# Substitutions in a minibinder against a Bacillus restriction endonuclease

Target, a restriction endonuclease from Bacillus (possibly a single domain): MNGRQFEEFLSCLYEFFGYKTEVTKGSGDFGADLILKDNNETIIVQAKRYSNKVSLQAVQEIVAAKKYYNANHAWVVTNNYFTAPARKLADANDVLLVDRDLLIKLSAQMNRQNNQQPTNLEQSSY

Starting minibinder: NEIKAYKKFLKKLFGYLSNLFENEPPLPFSKEEFEELIKNLEEMAENAEKRAKELLEEVGEETEDAIKLRKAAKAIRAAIKFLRSYYEEQ

The two are predicted to dock like this:
Amino acid sequence: MNGRQFEEFLSCLYEFFGYKTEVTKGSGDFGADLILKDNNETIIVQAKRYSNKVSLQAVQEIVAAKKYYNANHAWVVTNNYFTAPARKLADANDVLLVDRDLLIKLSAQMNRQNNQQPTNLEQSSY
Amino acid sequence: NEIKAYKKFLKKLFGYLSNLFENEPPLPFSKEEFEELIKNLEEMAENAEKRAKELLEEVGEETEDAIKLRKAAKAIRAAIKFLRSYYEEQ
Repeated sequence: MNGRQFEEFLSCLYEFFGYKTEVTKGSGDFGADLILKDNNETIIVQAKRYSNKVSLQAVQEIVAAKKYYNANHAWVVTNNYFTAPARKLADANDVLLVDRDLLIKLSAQMNRQNNQQPTNLEQSSY
Repeated sequence: NEIKAYKKFLKKLFGYLSNLFENEPPLPFSKEEFEELIKNLEEMAENAEKRAKELLEEVGEETEDAIKLRKAAKAIRAAIKFLRSYYEEQ
């Protein structure tokens, strides 16, 4: 659907991390949807489509996938939230959980940490 | 340092956009929440470019950090284009 814009984003991401960075589609049977590799790191990403909160089973699955891919980092990504048990298991196994709100929170947080204000005097929406 | 912060954020942005691309879920955001995300991303890209300019002026020559900051801004803006197109198709 938005394949052109996504590919443009990936190209820019490659330029930022370096030309040795690659993104590949993971094997369907091993619990990773995408694999990001750079010189020193392999990150696996599992995208979970849930109508409900993501349970600890998703975390169990990516822990196994992390071992299979010999990955340094493993992420579970959802447009929803995670249950408390899922969060506990992820923390214990060094799995990053990316929920619906995380980008909003992190982008705001990053902008506050000595990043500059939006710079001009557009006052109506600050 | 600041480049490390952009690396961490861009990795998370990659994870988030990858989910949208792979699974095509409806975005769970209200219009206000989506606009807040876009505003934060635009500000982040602007801040990265301003910081790159500051480094060039402080050092007197192009640094590797300034180059990476501009590349981070470019990647963030590409993500904004994807997100806007995705949201409009919802």

All structures and changes in binding described here were predicted by computation, and none was checked experimentally.

Step 1. Changing the binder's leucine 10 to asparagine, lysine 39 to proline and lysine 50 to asparagine gave a design that ranked far lower than the starting baseline. It could not be placed reliably on the target. Leu10, in the first helix, had rested against target Phe16 and Phe17, aromatic partners poorly suited to a polar amide. Neither lysine had a steady contact, but proline could have distorted the second helix, so the cause remained unresolved.

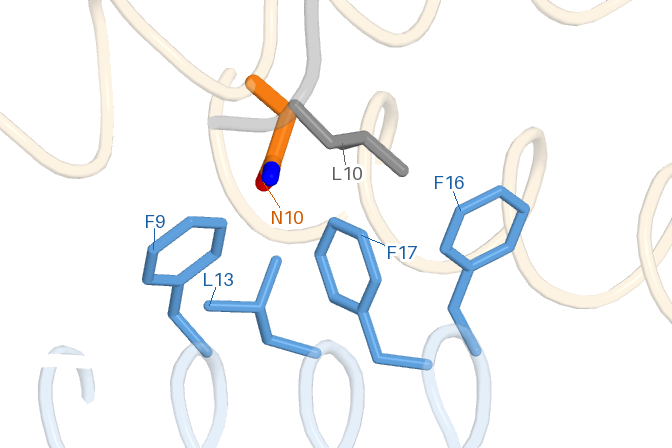
Leucine 10 to asparagine, overlaid on the earlier pose, with the old side chain gray, the new one orange, and target Phe9, Leu13, Phe16 and Phe17 blue. Only one of the repeated predictions is pictured each time, with dashes for its possible hydrogen bonds; some don't hold up in repeat predictions, and the text doesn't count them.

Step 2. Serine 18 to leucine and asparagine 23 to tyrosine, both in the first helix, left the ranking about level. Leu18 kept the serine's contact with target Leu34 and also reached Phe6. Tyr23 turned a glancing approach into a hydrogen bond with target Asp33 and contacts with Ala47 and Arg49. These additions brought no net predicted benefit, and the baseline stayed.

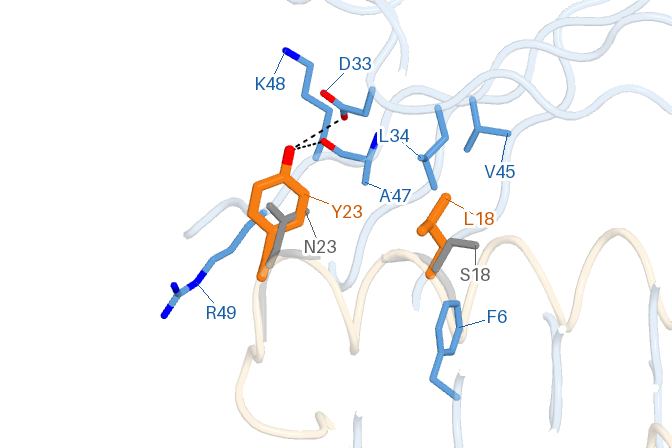
Asparagine 23 to tyrosine and serine 18 to leucine, with target Phe6, Asp33, Leu34, Ala47 and Arg49.

Step 3. With tyrosine 6 to asparagine, proline 26 to aspartate and alanine 72 to glycine, the binder greatly underperformed in silico. No dependable binding pose emerged. Tyr6 had covered target Met110, the backbone of loop residue Pro26 had hydrogen-bonded to target Asn79, and Ala72 in the third helix had touched target Phe16. Lost nonpolar surface and a more flexible backbone were both plausible causes.

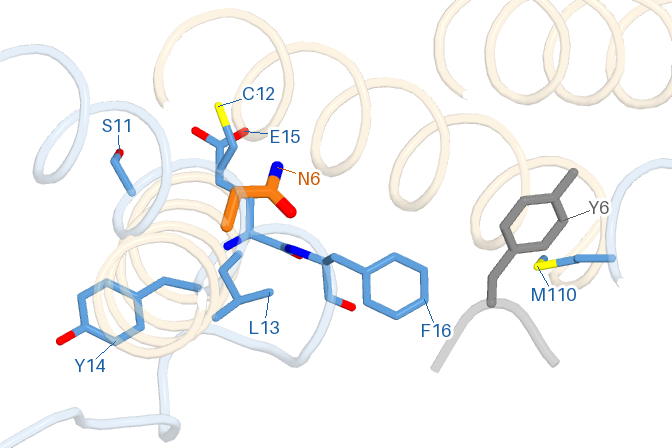
Tyrosine 6 to asparagine, overlaid on the earlier pose, with target Leu13, Phe16 and Met110.

Step 4. Glutamate 36 to alanine and glutamate 89 to tyrosine together ranked about the same as the baseline and were not kept. Shortening position 36 in the second helix removed a contact with target Ile104. At the end of the third helix, Tyr89 exchanged a hydrogen bond to target Asn2 for contact with Met1. Either these interactions mattered little or the changes offset each other.

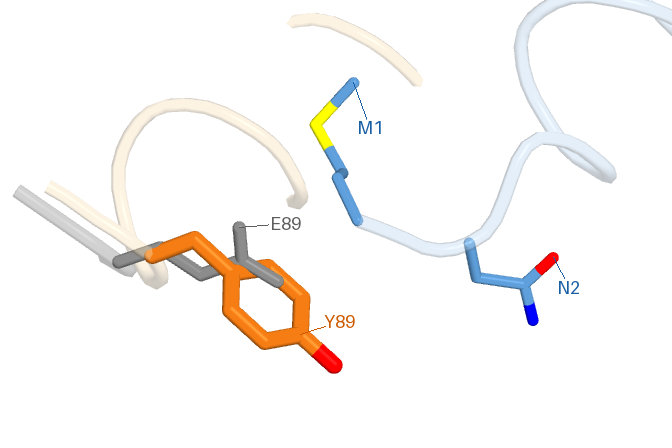
Glutamate 89 to tyrosine, with target Met1 and Asn2.

Step 5. Lysine 11 to leucine, alone, made no appreciable difference to the ranking. Lys11 in the first helix had laid its hydrocarbon stem against target Phe17, Ile43 and Trp75 while forming a salt bridge with Glu41. Leucine preserved the nonpolar contacts and gave up the bridge, apparently an even trade in this setting. The starting design remained the baseline.

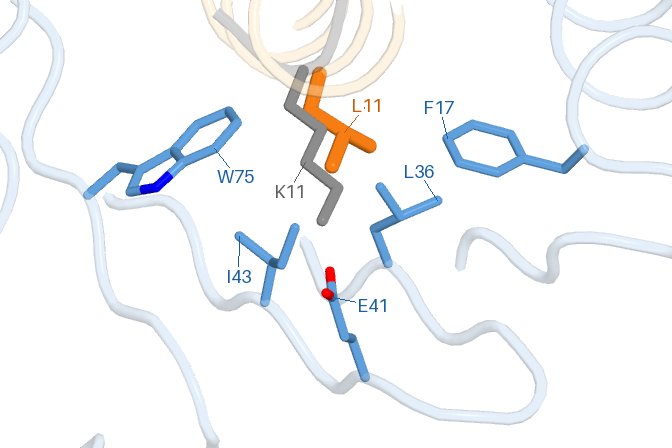
Lysine 11 to leucine, with target Phe17, Glu41, Ile43 and Trp75.

Step 6. The substitution of alanine 73 to glycine also ranked level with the baseline. Neither residue at this third-helix position made steady contact with the target. Glycine generally makes helices less stable, but no cost was evident here, and the change was not adopted.

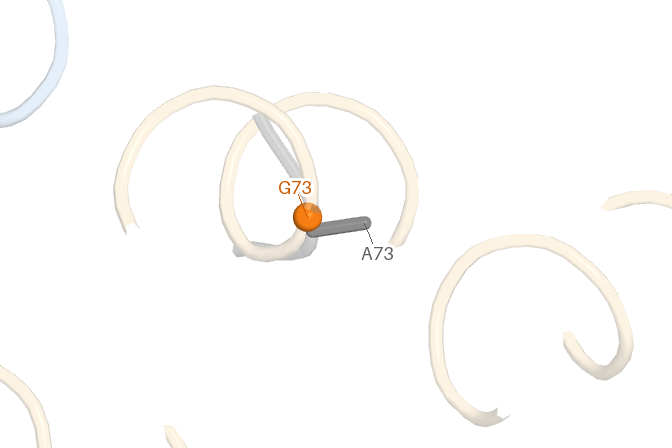
Alanine 73 to glycine, with no target residue near enough to be drawn.

Step 7. A variant combining lysine 8 to methionine, phenylalanine 14 to leucine and glutamate 24 to arginine outperformed the baseline in silico and replaced it. Phe14 had sat in a hydrophobic patch between the target's helix and strands. The smaller Leu14 retained target Phe9, Leu13 and Leu36, lost Leu10, Val23 and Leu34, and gained Thr21. In the loop, Arg24 hydrogen-bonded to target Asn2, whereas glutamate had touched Met1. Position 8 had no steady partner before or after. An easier fit at 14 or the new hydrogen bond may have helped, but neither was tested alone.

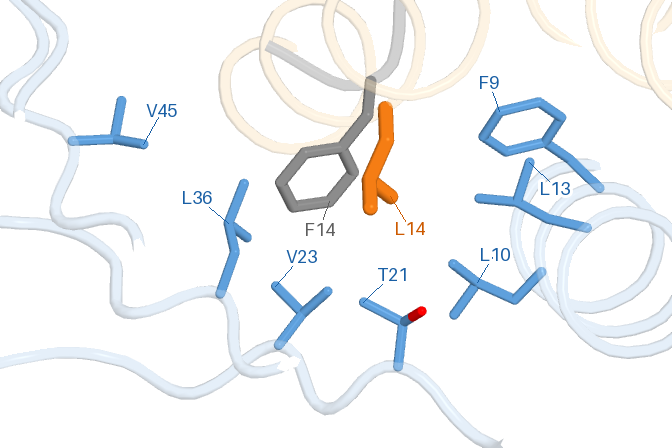
Phenylalanine 14 to leucine, with target Phe9, Leu10, Leu13, Thr21, Val23 and Leu36.

Step 8. Phenylalanine 21 to tyrosine, paired with asparagine 23 to tyrosine, ranked higher, and both were carried forward. Tyr21 preserved the ring's contacts with target Gly3 and Phe6. Asn23 had only grazed the surface, whereas Tyr23 lay against target Lys25, Asp33 and Leu34 and hydrogen-bonded to the Asp33 backbone. Position 23 was the more visible change, although the level result in step 2 suggested that any benefit depended on the accompanying residues.

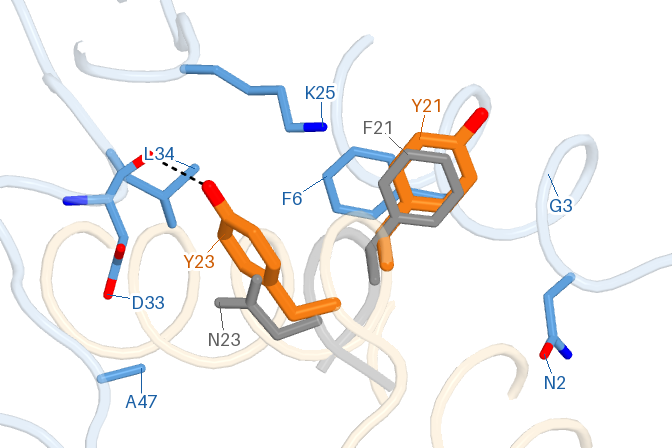
Asparagine 23 to tyrosine and phenylalanine 21 to tyrosine, with target Gly3, Phe6, Lys25, Asp33 and Leu34.

Step 9. On its own, asparagine 19 to glutamine outperformed the baseline in silico. In the preceding model, this first-helix asparagine had only brushed target Leu34, Ala47 and Val77. Glutamine settled against Ala47 and Val77, and binder Tyr16 also gained contact with Val77. The extra methylene probably let the side chain reach the target's strands while keeping a polar tip. Gln19 joined the baseline.

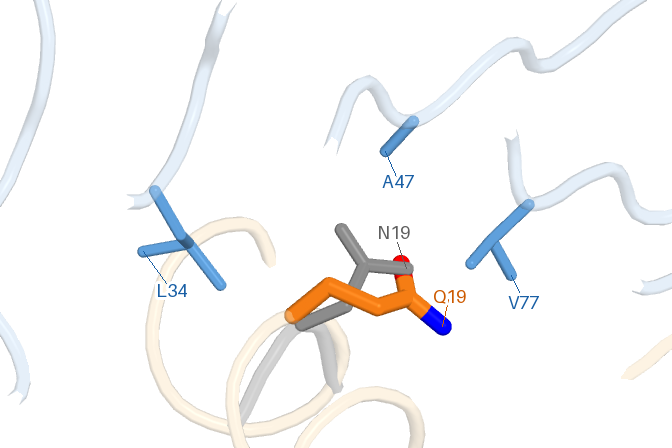
Asparagine 19 to glutamine, with target Leu34, Ala47 and Val77.

Step 10. Lysine 11 to leucine, tried on the updated baseline, ranked far lower. Leucine kept target Phe17 and added Ile43 and Trp75, but lost the salt bridge to Glu41. Farther along the helix, binder Tyr23 lost its hydrogen bond to the target Asp33 backbone, and binder Leu14 left target Thr21. Since the same substitution had been neutral in step 5, its effect probably depended on how the whole helix was seated.

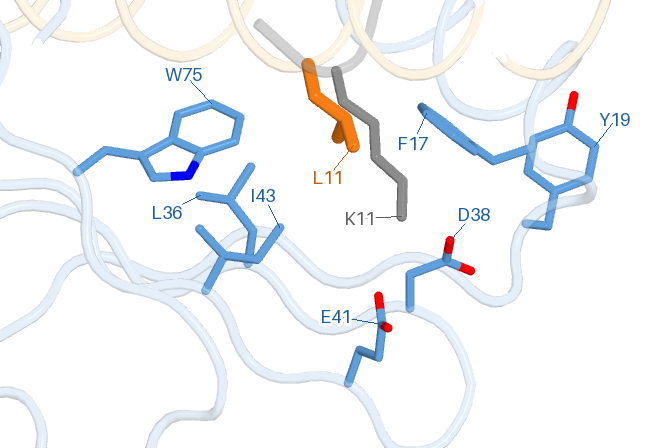
Lysine 11 to leucine, with target Phe17, Asp38, Glu41, Ile43 and Trp75.

Step 11. Combining lysine 11 to leucine with serine 18 to leucine likewise underperformed in silico by a wide margin. Leu11 touched target Phe17 and Trp75, and binder Lys7 took over the salt bridge to target Glu41. Leu18 leaned on target Phe6 and Leu34, which serine had scarcely reached, while binder Glu22 lost target Lys25 and Leu34. Neither the replacement bridge nor the added bulk rescued the design.

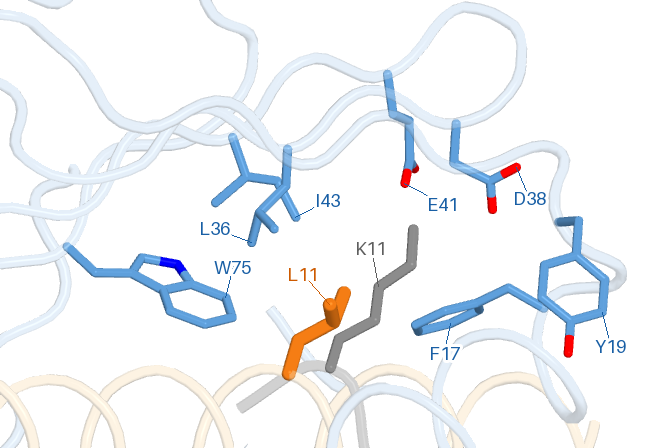
Lysine 11 to leucine, with target Phe17, Leu36, Glu41 and Trp75.

Step 12. A much lower ranking followed serine 18 to threonine together with tyrosine 23 to glutamine. Thr18 made contact with target Phe6 and Leu34. Gln23, however, only skimmed target Ala47 and Lys48, abandoning the tyrosine's hydrogen bond and its contacts around Asp33. Losing the ring was a plausible cause, though a penalty from the branched threonine could not be excluded. The step 9 design remained the baseline.

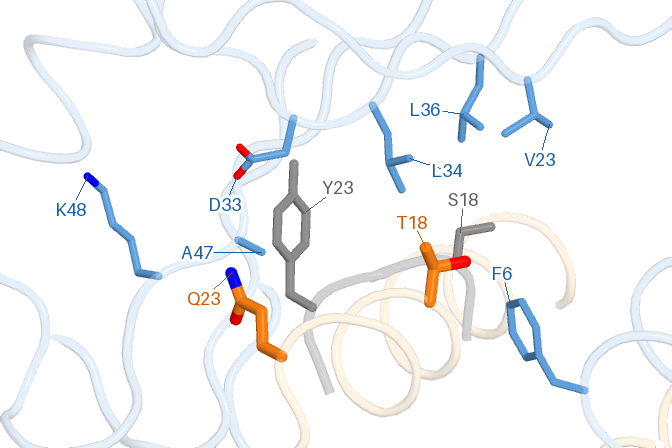
Tyrosine 23 to glutamine and serine 18 to threonine, with target Phe6, Asp33, Leu34, Ala47 and Lys48.

Step 13. Lysine 11 to leucine with glycine 15 to alanine ranked higher and became the baseline. Leu11 again exchanged the bridge to target Glu41 for contact with Trp75, keeping Phe17. One helical turn away, Ala15 fitted against target Val45 and Trp75, where glycine had offered almost no contact. Binder Glu2 and Lys4 also reached Leu121 and Gln123 in the target's tail. This variant differed from that of step 10 only at position 15, so alanine made the difference when Leu11 was present. Its methyl group probably filled a small gap and steadied the helix.

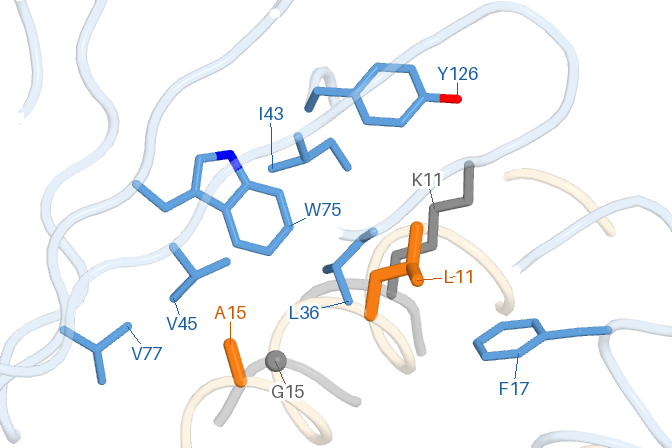
Lysine 11 to leucine and glycine 15 to alanine, with target Phe17, Val45 and Trp75.

Step 14. The design carrying asparagine 1 to aspartate, leucine 20 to alanine and lysine 71 to aspartate ranked far below the baseline. Its pose shifted, and binder Glu2 and Lys4 lost their contacts with the target's tail. Positions 1 and 20 had made only marginal contact. Lys71 in the third helix had lain against target Glu15 and Phe16, while Asp71 kept only Phe16. A negative charge near that glutamate may have been unfavorable, but its effect was not isolated.

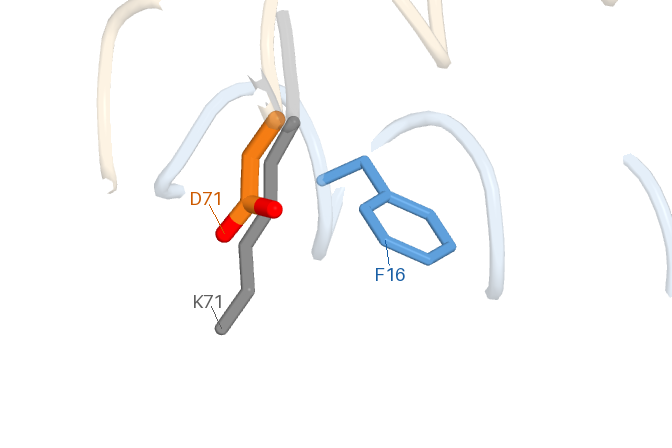
Lysine 71 to aspartate, with target Phe16 and the old binder overlaid on the new pose.

Step 15. Tyrosine 23 to phenylalanine plus lysine 71 to arginine underperformed in silico. In the baseline model, Tyr23 now hydrogen-bonded to target Asp33 and lay against Ala47 and Arg49; phenylalanine retained only Ala47. Arg71 preserved contact with target Glu15 and Phe16 and added a hydrogen bond to the Glu15 backbone, yet the pair still fell short.

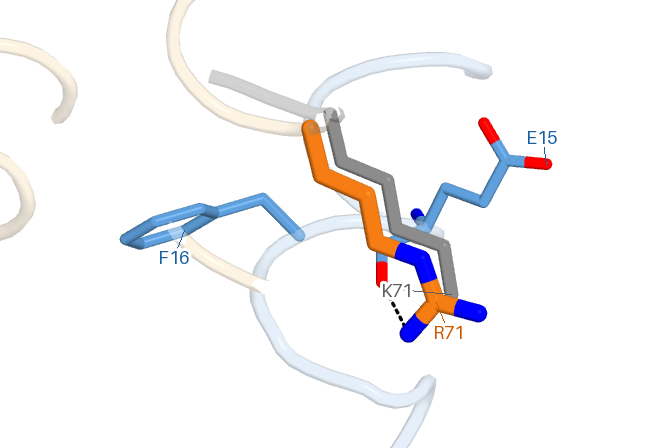
Lysine 71 to arginine, with target Glu15 and Phe16.

Step 16. Alanine 5 to valine and glutamate 33 to aspartate together ranked lower. Val5 made firmer contact with target Met110 and Glu122, although binder Glu2 lost target Leu121. In the second helix, Glu33 had formed a salt bridge with target Arg100 despite the like charge of nearby target Asp101. The shorter aspartate lost that bridge and only grazed target Ile104. Insufficient reach may have contributed, as may valine's poorer fit to a helix.

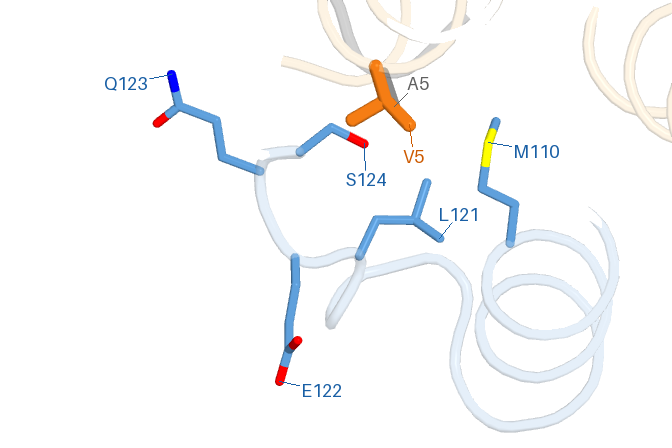
Alanine 5 to valine, with target Met110, Leu121 and Glu122.

Step 17. Tested alone, tyrosine 23 to phenylalanine ranked lower than the baseline. The ring still touched target Ala47, but the hydrogen bond to Asp33 and the contact with Arg49 disappeared, as did several distant contacts with the target's tail. Only a hydroxyl had been removed, which suggested that this charged patch favored a ring with a polar tip. This substitution could also have accounted for the result of step 15.

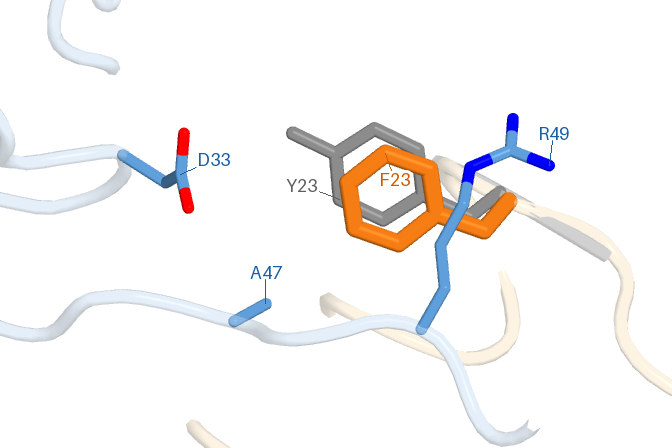
Tyrosine 23 to phenylalanine, with target Asp33, Ala47 and Arg49.

Step 18. Alanine 15 to methionine underperformed heavily in silico. Methionine kept target Val45 and reached Leu34 and Val77, but lost Trp75. Binder Glu2, Lys4 and Lys7, near the start of the helix, also lost target contacts. The site seemed to have room for a methyl group, while a long side chain probably disturbed the seating of the helix.

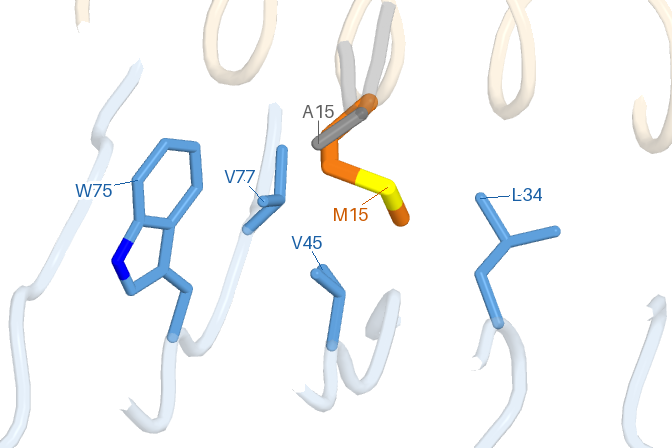
Alanine 15 to methionine, with target Leu34, Val45, Trp75 and Val77.

Step 19. Glutamate 2 to alanine, leucine 20 to aspartate and glutamate 22 to proline produced a design that ranked far lower. Ala2 lost target Leu121, Pro22 lost the salt bridge to target Lys25, and the pose moved. Asp20, replacing a leucine with little contact, bridged to target Arg49 but also approached the like-charged target Glu7. That repulsion and a proline within the first helix were both possible causes.

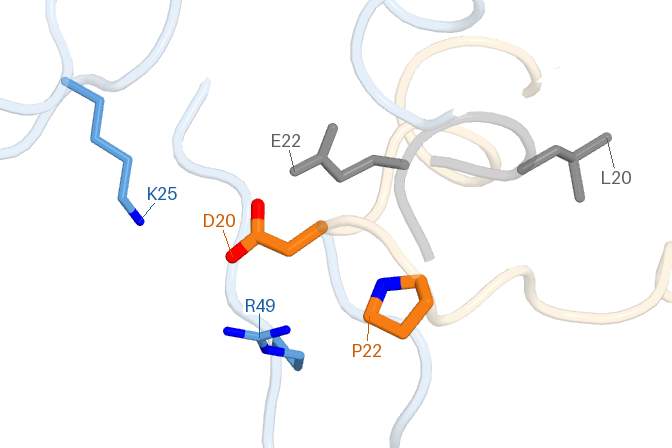
Leucine 20 to aspartate and glutamate 22 to proline, with target Lys25 and Arg49 and the old binder overlaid on the new pose.

The best design overall was that of step 13, which ranked far higher than the starting binder and had a confidently predicted interface. It carried Met8, Leu11, Leu14, Ala15, Gln19, Tyr21, Tyr23 and Arg24.

Final minibinder: NEIKAYKMFLLKLLAYLSQLYEYRPPLPFSKEEFEELIKNLEEMAENAEKRAKELLEEVGEETEDAIKLRKAAKAIRAAIKFLRSYYEEQ

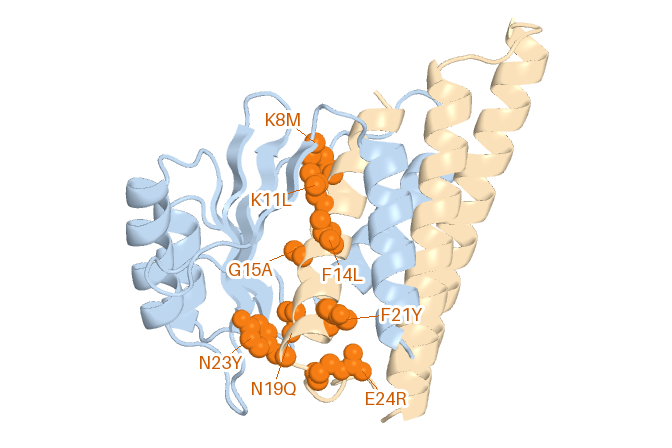
The final complex, with the target pale blue, the binder pale orange and the side chains that differ from the start as orange spheres.

The predictions favored a first helix with closely fitted, mostly nonpolar side chains. Binder Tyr6 and Phe9 covered target Met110, while binder Leu10, Leu14 and Leu17 lay along target Phe6, Phe9, Leu13 and Phe16. The second helix supported this through binder Leu37 and Met44, and the third through small alanines and Phe82, although these contacts were not tested individually.

The clearest predicted preferences lay opposite the target's strands. Position 15 favored alanine beside target Val45 and Trp75, and leucine at 11 was part of an improvement only in its company. Position 19 favored glutamine's reach toward target Val77, and position 23 favored tyrosine, with a hydroxyl for target Asp33. With less certainty, the models supported keeping binder Glu22 near target Lys25, binder Glu33 near target Arg100, and binder Lys71 near target Glu15.

The predictions argued against a bulky residue at 15 or removal of the hydroxyl at 23, and showed no advantage in enlarging Ser18. Designs that put prolines into helices or asparagine at nonpolar contacts also ranked far lower, though always with other substitutions present. On this target, additional contacts often failed to improve predicted binding, and the favored side chains were those that appeared to fit the space available.